User: The target is the transcriptional regulator MraZ from Acetobacteraceae.

Target sequence: MTQFLGTHKGKLDKKGRISVPAQFRAVLEALGTADIVLFPSFRHPCIEAWPAPAFAALSAGHTRLDVFSDASDNLAAALFATAHPARPDGEGRLVLPEDLVAEAGLSEAVSFIGANQCFQIWDTERALAHIRDARARARDFRLTLPSPGRSDGEAR

Starting nanobody, numbered sequentially along the chain: QVQLQESGGGLVQAGGSLRLSCTASGRTDEIAVMGWFRQAPGKDREFVAAINWITGYTDNAGSVKGRFTISRDNAKNTVYLQMNSLKPEDTAVYYCAASTNYLLGVREAYPYWGQGTQVTVSS

The predicted pose of the binder on its target:
Amino acid sequence: MTQFLGTHKGKLDKKGRISVPAQFRAVLEALGTADIVLFPSFRHPCIEAWPAPAFAALSAGHTRLDVFSDASDNLAAALFATAHPARPDGEGRLVLPEDLVAEAGLSEAVSFIGANQCFQIWDTERALAHIRDARARARDFRLTLPSPGRSDGEAR
Amino acid sequence: QVQLQESGGGLVQAGGSLRLSCTASGRTDEIAVMGWFRQAPGKDREFVAAINWITGYTDNAGSVKGRFTISRDNAKNTVYLQMNSLKPEDTAVYYCAASTNYLLGVREAYPYWGQGTQVTVSS
Repeated sequence: MTQFLGTHKGKLDKKGRISVPAQFRAVLEALGTADIVLFPSFRHPCIEAWPAPAFAALSAGHTRLDVFSDASDNLAAALFATAHPARPDGEGRLVLPEDLVAEAGLSEAVSFIGANQCFQIWDTERALAHIRDARARARDFRLTLPSPGRSDGEAR
Repeated sequence: QVQLQESGGGLVQAGGSLRLSCTASGRTDEIAVMGWFRQAPGKDREFVAAINWITGYTDNAGSVKGRFTISRDNAKNTVYLQMNSLKPEDTAVYYCAASTNYLLGVREAYPYWGQGTQVTVSS
């Protein structure tokens, strides 16, 4: 499996370490990498955790959008300045930088939310509230996924 | 859709203190960050301090470290900037800013701005 799926509870110890869920370690292994990039989410009070190849693809797409835009350059600089390369140890533990823990407001109880190509590390109470709110909004807007097997751009 | 009202600016002697306030109104439920920027004559607007509205995490520019403290009162939708040990170099128009994104020190990430309040520090 090459997608990060589901919500998993965990703990942040006093040394700033978390255990990456076994399901997510299996995804990293299937992707052929142990390297992760951590950064503070721009959209949520959480830590983003991206496999290094996925982060490279994300950042390459950003830098191609408008290389002459001051706003694009400043946002790209902010992302790279806050990004922390990391790798789970042999026991699957990851050390979270103290500033990221503080910025995301993490305490002892943390949760890992799969977000397809990446996962997020949240305070558990905020994660539960976020998931409930997201499910409520999806019902209100009747969201659907694209049909499998149909090519984008519909042959022309 | 967010309006910001600053107060507390003025004239102060070097070494003195001021406290700036900024109250947000309108659609405040989506505010993720509030902060302060300043602009001296002939200079670009520069970051001073910001606070994550949800977690309380703060970030300060190096030029004001140890002297300025940002804080919040979520019940009043108000952010404060306590400015101590003021220097003539701190003379500027101070702007309150708010964002729905969690980018604390990036000016371009702030869509909402106050009108600004003048702080003048005399020798």

All structures and binding effects here are computed, not measured. What do N52F, Y102F and L103P do to the nanobody?

Model: Together they are computed to be strongly unfavorable. Originally, CDR3's Tyr102 and Leu103 rest against target Phe42, while CDR2's Asn52 grazes target Glu103. The mutant has no reliable pose. Proline may distort the loop beside Tyr102's backbone hydrogen bond to Phe42.

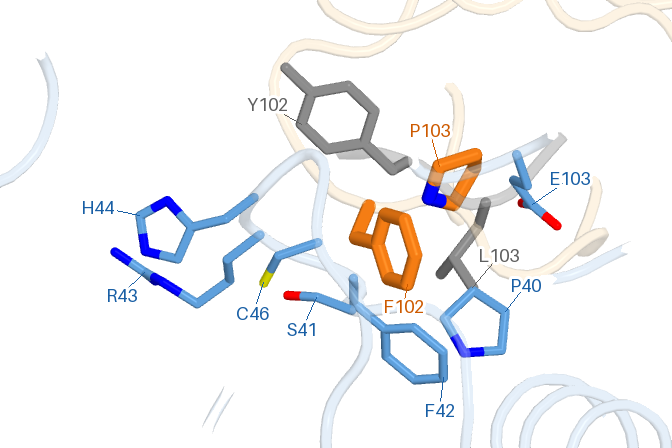
Y102F and L103P (old side chains gray, new orange) overlaid on the earlier pose near target Phe42 and His44 (blue). Only one of the repeated predictions is pictured each time, with dashes for its possible hydrogen bonds; the text counts only contacts that most of the models share.

User: What about T55A and Y57F in CDR2?

Model: This pair is computed to be very unfavorable, with no dependable placement. Thr55 normally hydrogen-bonds to the backbone of target Glu103, and Tyr57 lies against target Ala102 and Glu103. Both substitutions remove hydroxyls, which may help position the loop.

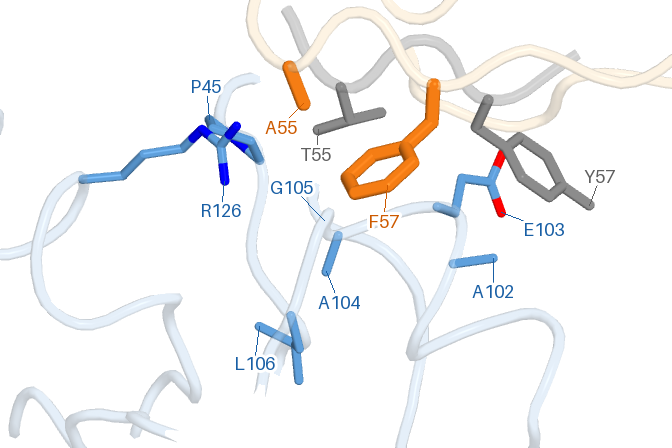
T55A and Y57F near target Ala102, Glu103 and Ala104.

User: And N101I with L103R?

Model: Computed to be favorable, this mutant becomes the working design. Ile101 packs against target Phe42, which asparagine only brushed. Arg103 retains leucine's Phe42 contact and hydrogen-bonds to the target's Pro40 backbone. Either gain could outweigh Ile54 losing touch with target Arg126.

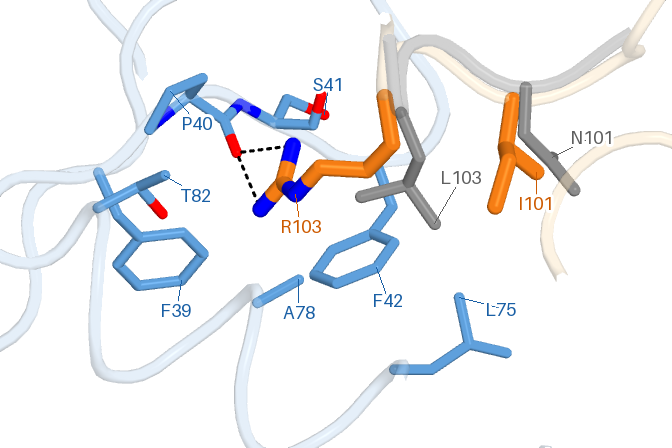
L103R and N101I beside target Pro40 and Phe42.

User: How do Y57H and Y102F fare on that background?

Model: They are computed to be markedly unfavorable. His57 still meets target Ala102 and Glu103, Phe102 keeps tyrosine's contacts along the target loop from Phe42 to Pro45, and Asn52 gains a hydrogen bond to the Glu103 backbone. The contacts don't explain the decline.

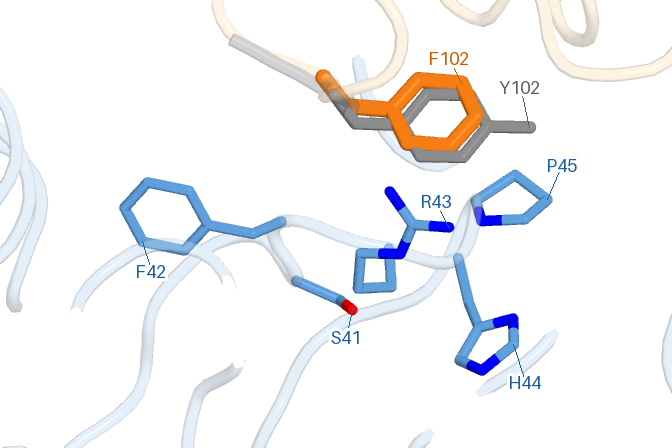
Y102F beside target Phe42, Arg43, His44 and Pro45.

User: What happens with I54W and E108Y?

Model: The effect is computed to be highly unfavorable, and the pose becomes uncertain. In the working design, Ile54 touches target Pro45, and Glu108 touches target Ala71 and hydrogen-bonds to Asn74. Large rings may crowd these spots.

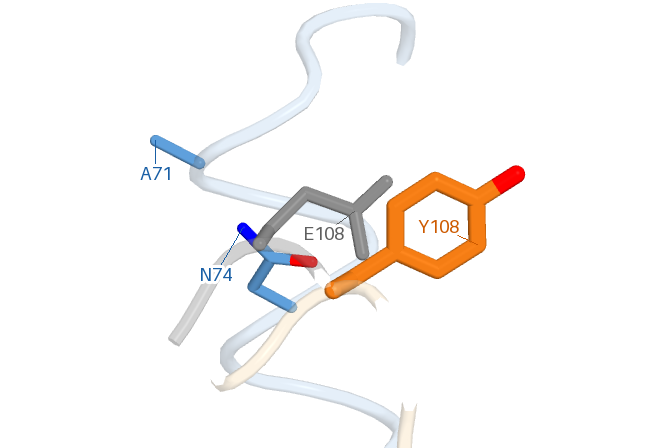
E108Y near target Ala71 and Asn74.

User: Suppose Y57F is paired with V106A?

Model: That is computed to be strongly unfavorable. Phe57 preserves tyrosine's contacts, but Ala106 loses valine's light touch on the target helix around Asn74 and Ala78. Arg103 also lets go of target Pro40, suggesting that CDR3 sits less securely.

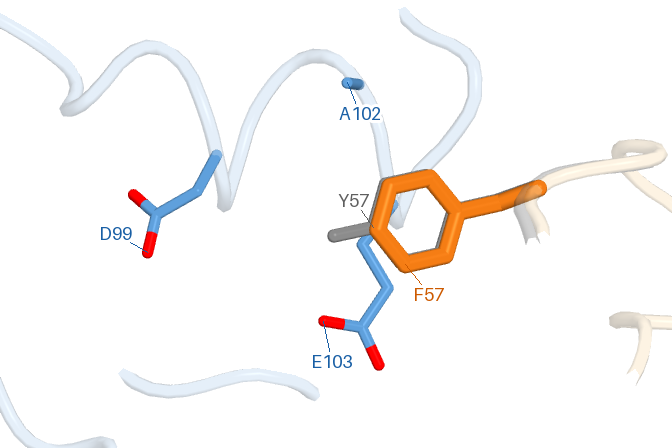
Y57F beside target Asp99, Ala102 and Glu103.

User: What about R103H and E108V?

Model: These are computed to be very unfavorable. His103 trades the hydrogen bond to target Pro40 for one to Thr82, and Val108 touches target Asn74 but cannot bond to it. A new bond from Leu104's backbone to target Glu103 apparently fails to compensate.

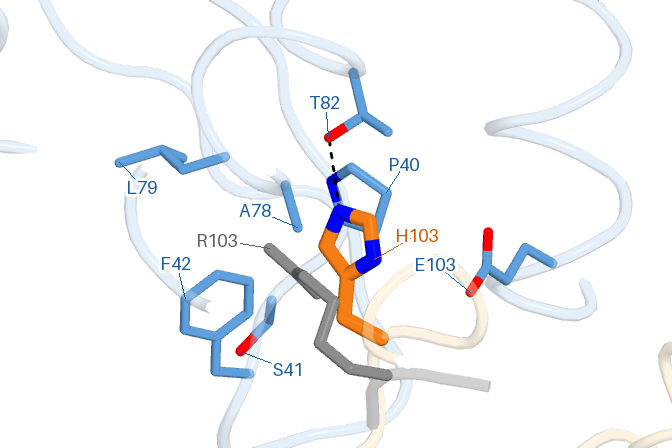
R103H among target Pro40, Phe42 and Thr82.

User: And T55N, R103F and E108Q together?

Model: The trio is computed to be heavily unfavorable, leaving no trustworthy pose. All three original residues hydrogen-bond to the target, at Glu103, Pro40 and Asn74 respectively. Phenylalanine cannot replace arginine as a donor, and the amides may offer the wrong geometry.

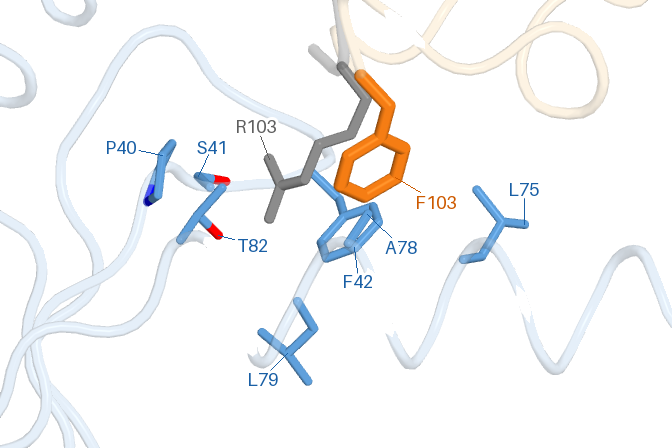
R103F overlaid on the earlier pose near target Pro40 and Phe42.

User: How about N52L, V106A and E108T?

Model: This combination is computed to be sharply unfavorable, and its placement is unresolved. Asn52 only skims target Glu103, while Val106 and Glu108 face the target's Asn74 helix. Shrinking both might leave that helix poorly covered.

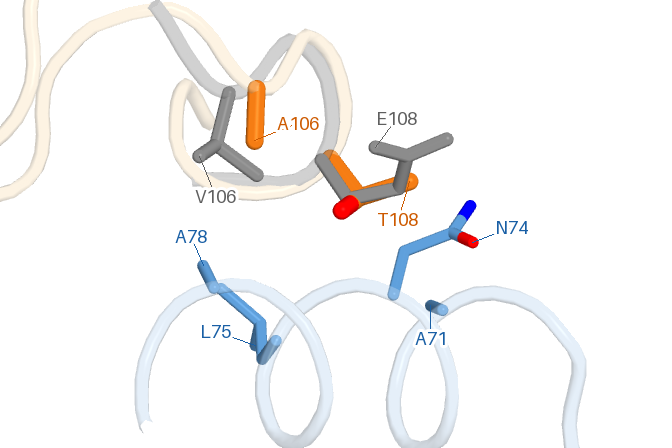
E108T and V106A overlaid on the earlier pose near target Asn74 and Ala78.

User: What do I101V and R103K do?

Model: Though conservative, they are computed to be strongly unfavorable. Both residues still touch target Phe42, but Lys103 loses Pro40 and its backbone hydrogen bond. Positive charge alone seems a poor replacement for arginine's longer, branched tip, although valine may share the blame.

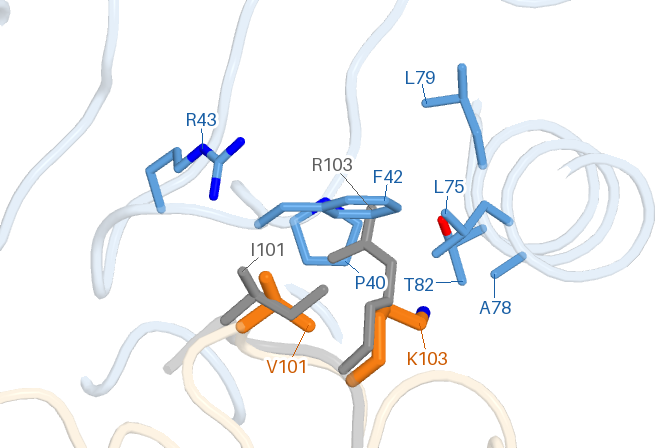
R103K and I101V near target Pro40 and Phe42.

User: And I54E with Y102M?

Model: The mutant is computed to be very unfavorable. Glu54 keeps target Pro45 and adds a salt bridge to Arg126, while Met102 retains tyrosine's partners. The contacts give no explanation, but a new salt bridge clearly guarantees little.

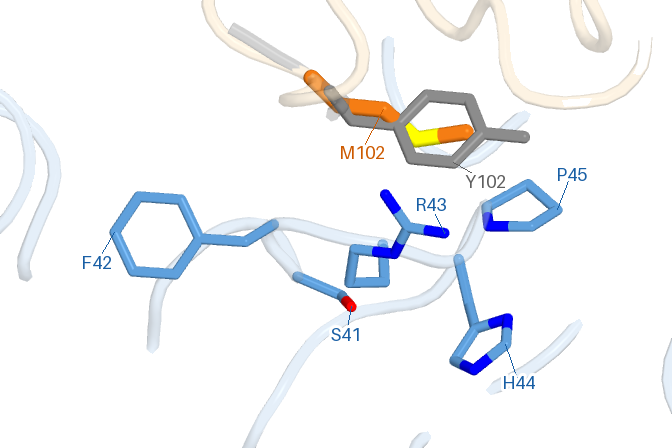
Y102M along the target loop from Ser41 to Pro45.

User: What about Y57A and L104F?

Model: They are computed to be markedly unfavorable, with no convincing pose. Alanine removes the ring covering target Ala102 and Glu103, a plausible cost. Leu104 hardly reaches Glu103, and phenylalanine offers that carboxylate no hydrogen-bond donor.

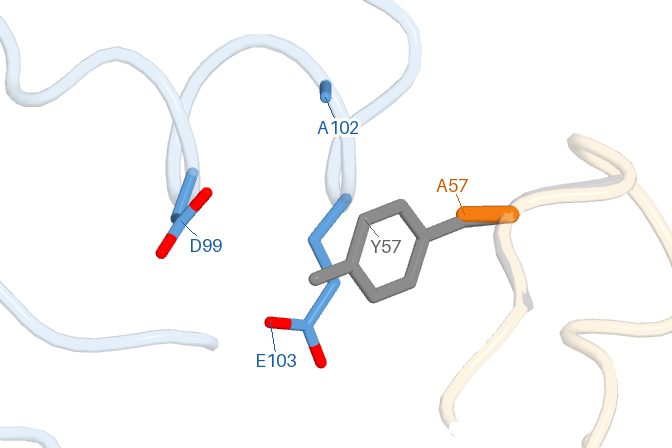
Y57A overlaid on the earlier pose near target Ala102 and Glu103.

User: How do I54T and L104Y fare?

Model: This pair is computed to be favorable and joins the working design. Thr54 maintains contact with target Pro45. Tyr104 packs against target Glu103 and hydrogen-bonds to it, probably through its hydroxyl. Val106 also settles against target Asn74, while Arg103 loses its Pro40 packing but keeps the hydrogen bond.

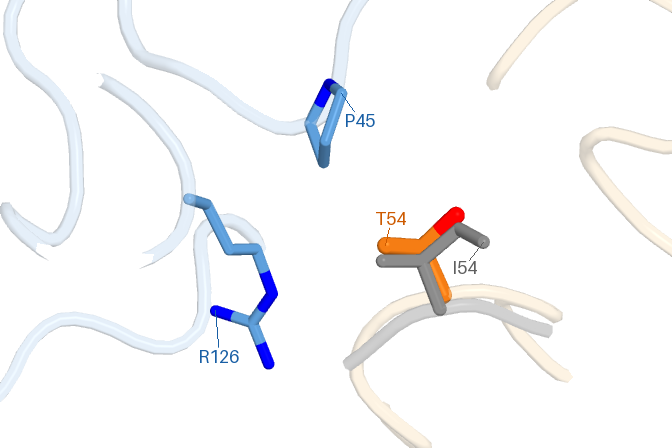
I54T near target Pro45 and Arg126.

User: What happens with V106I, E108D and A109L?

Model: Together they are computed to be favorable and are carried forward. Ile106 shifts from target Asn74 onto Ala77 and Ala78, a good nonpolar match. Asp108 still bonds to Asn74, despite nearing the like-charged target Asp70, and Leu109 grazes Ala78 instead of Leu75. Arg103 regains its Pro40 packing and adds a bond to Ala78's backbone. No single substitution can be credited.

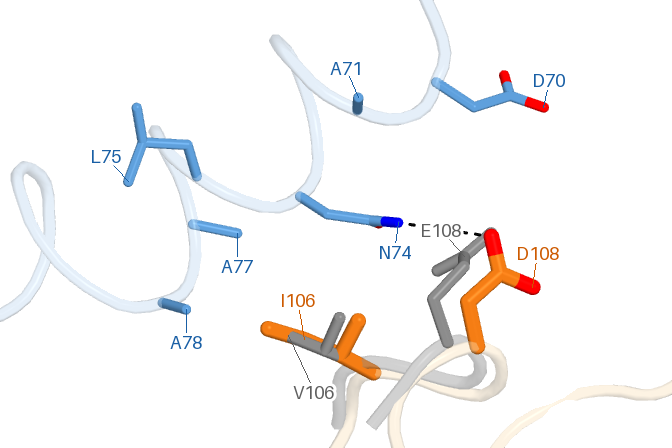
V106I and E108D near target Asp70, Asn74, Ala77 and Ala78.

User: And T55P with I106K?

Model: The result is computed to be severely unfavorable, without a reliable pose. Proline cannot donate Thr55's hydrogen bond to the target's Glu103 backbone, and lysine would put a charge where Ile106 covers two target alanines.

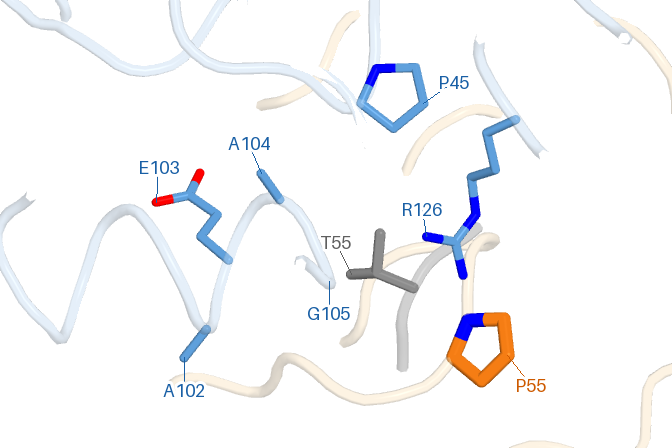
T55P overlaid on the earlier pose near target Glu103, Ala104 and Gly105.

User: What about Y57H and I106L?

Model: They are computed to be unfavorable. Both keep their target partners, but Tyr104 loses its hydrogen bond to target Glu103. Since position 57 also touches Glu103, histidine might disturb that shared site.

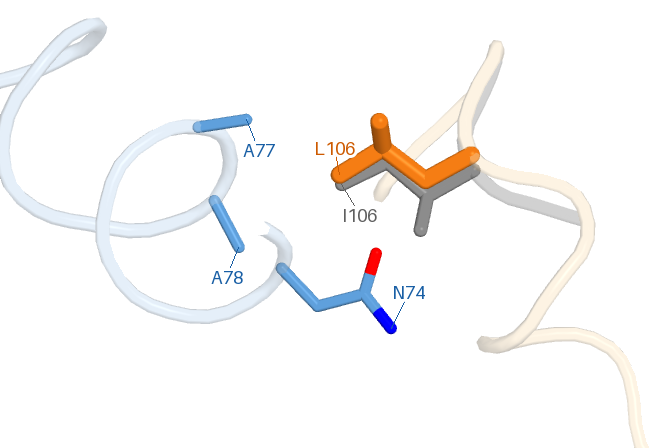
I106L beside target Asn74, Ala77 and Ala78.

User: How about I101Y, I106T and D108N?

Model: This mutant is computed to be unfavorable. Tyr101 keeps target Phe42 and Arg43, and Thr100 gains a hydrogen bond to Arg43. However, Thr106 leaves the target's alanine pair, and Asn108 no longer bonds to Asn74. Those losses may outweigh removing the charge near Asp70.

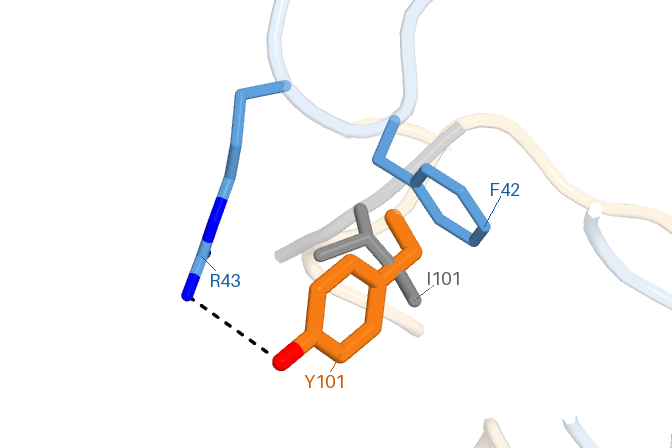
I101Y beside target Phe42 and Arg43.

User: And T54E with Y57T?

Model: These are computed to be strongly unfavorable, and the pose is uncertain. Glutamate introduces charge where Thr54 meets target Pro45, and threonine probably cannot span Ala102 and Glu103 as Tyr57 does.

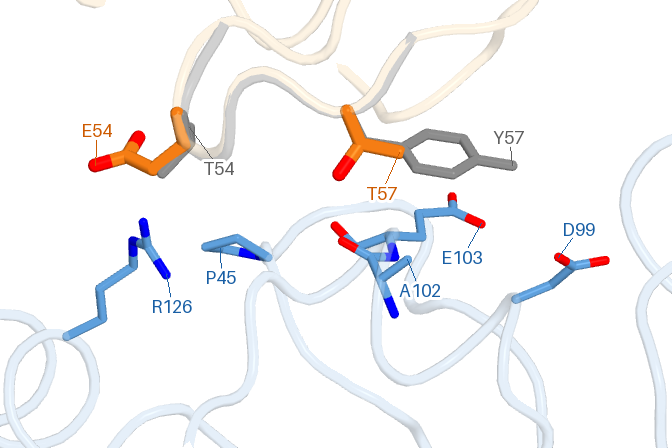
Y57T and T54E overlaid on the earlier pose near target Pro45, Ala102 and Glu103.

User: Which design comes out best, and what does this target want?

Model: The working design, carrying I54T, N101I, L103R, L104Y, V106I, E108D and A109L, is computed to be far more favorable than the start, with a confidently modelled interface.

Its sequence is: QVQLQESGGGLVQAGGSLRLSCTASGRTDEIAVMGWFRQAPGKDREFVAAINWTTGYTDNAGSVKGRFTISRDNAKNTVYLQMNSLKPEDTAVYYCAASTIYRYGIRDLYPYWGQGTQVTVSS

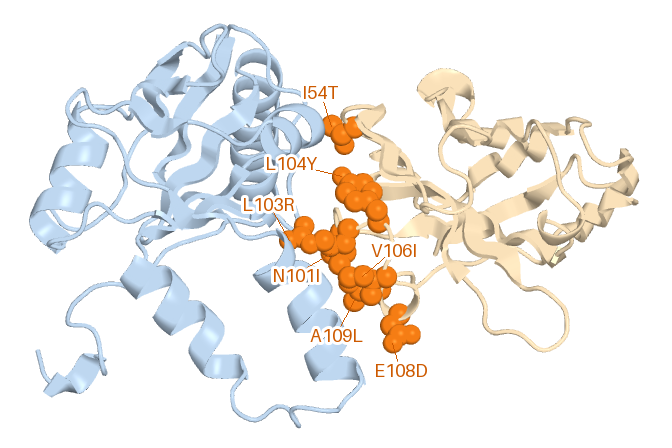
The final complex, with the target pale blue, the nanobody pale orange and changed side chains as orange spheres.

Because substitutions came in groups, individual preferences are inferences. In CDR3, the predictions favor nonpolar Ile101 against target Phe42, Tyr102 along the same loop, and Arg103 bonding to the Pro40 and Ala78 backbones. They also favor a donor-bearing ring, Tyr104, at target Glu103, hydrophobic Ile106 on Ala77 and Ala78, and an acidic residue at 108 bonding to Asn74.

In CDR2, they favor compact Thr54 at target Pro45, Thr55 bonding to the Glu103 backbone, and Tyr57 covering Ala102 and Glu103.

The predictions argue against replacing Thr55, Tyr57, Tyr102 or Arg103, even conservatively, and against tryptophan or glutamate at 54, small or charged residues at 106, and losing the hydrogen bond to target Asn74.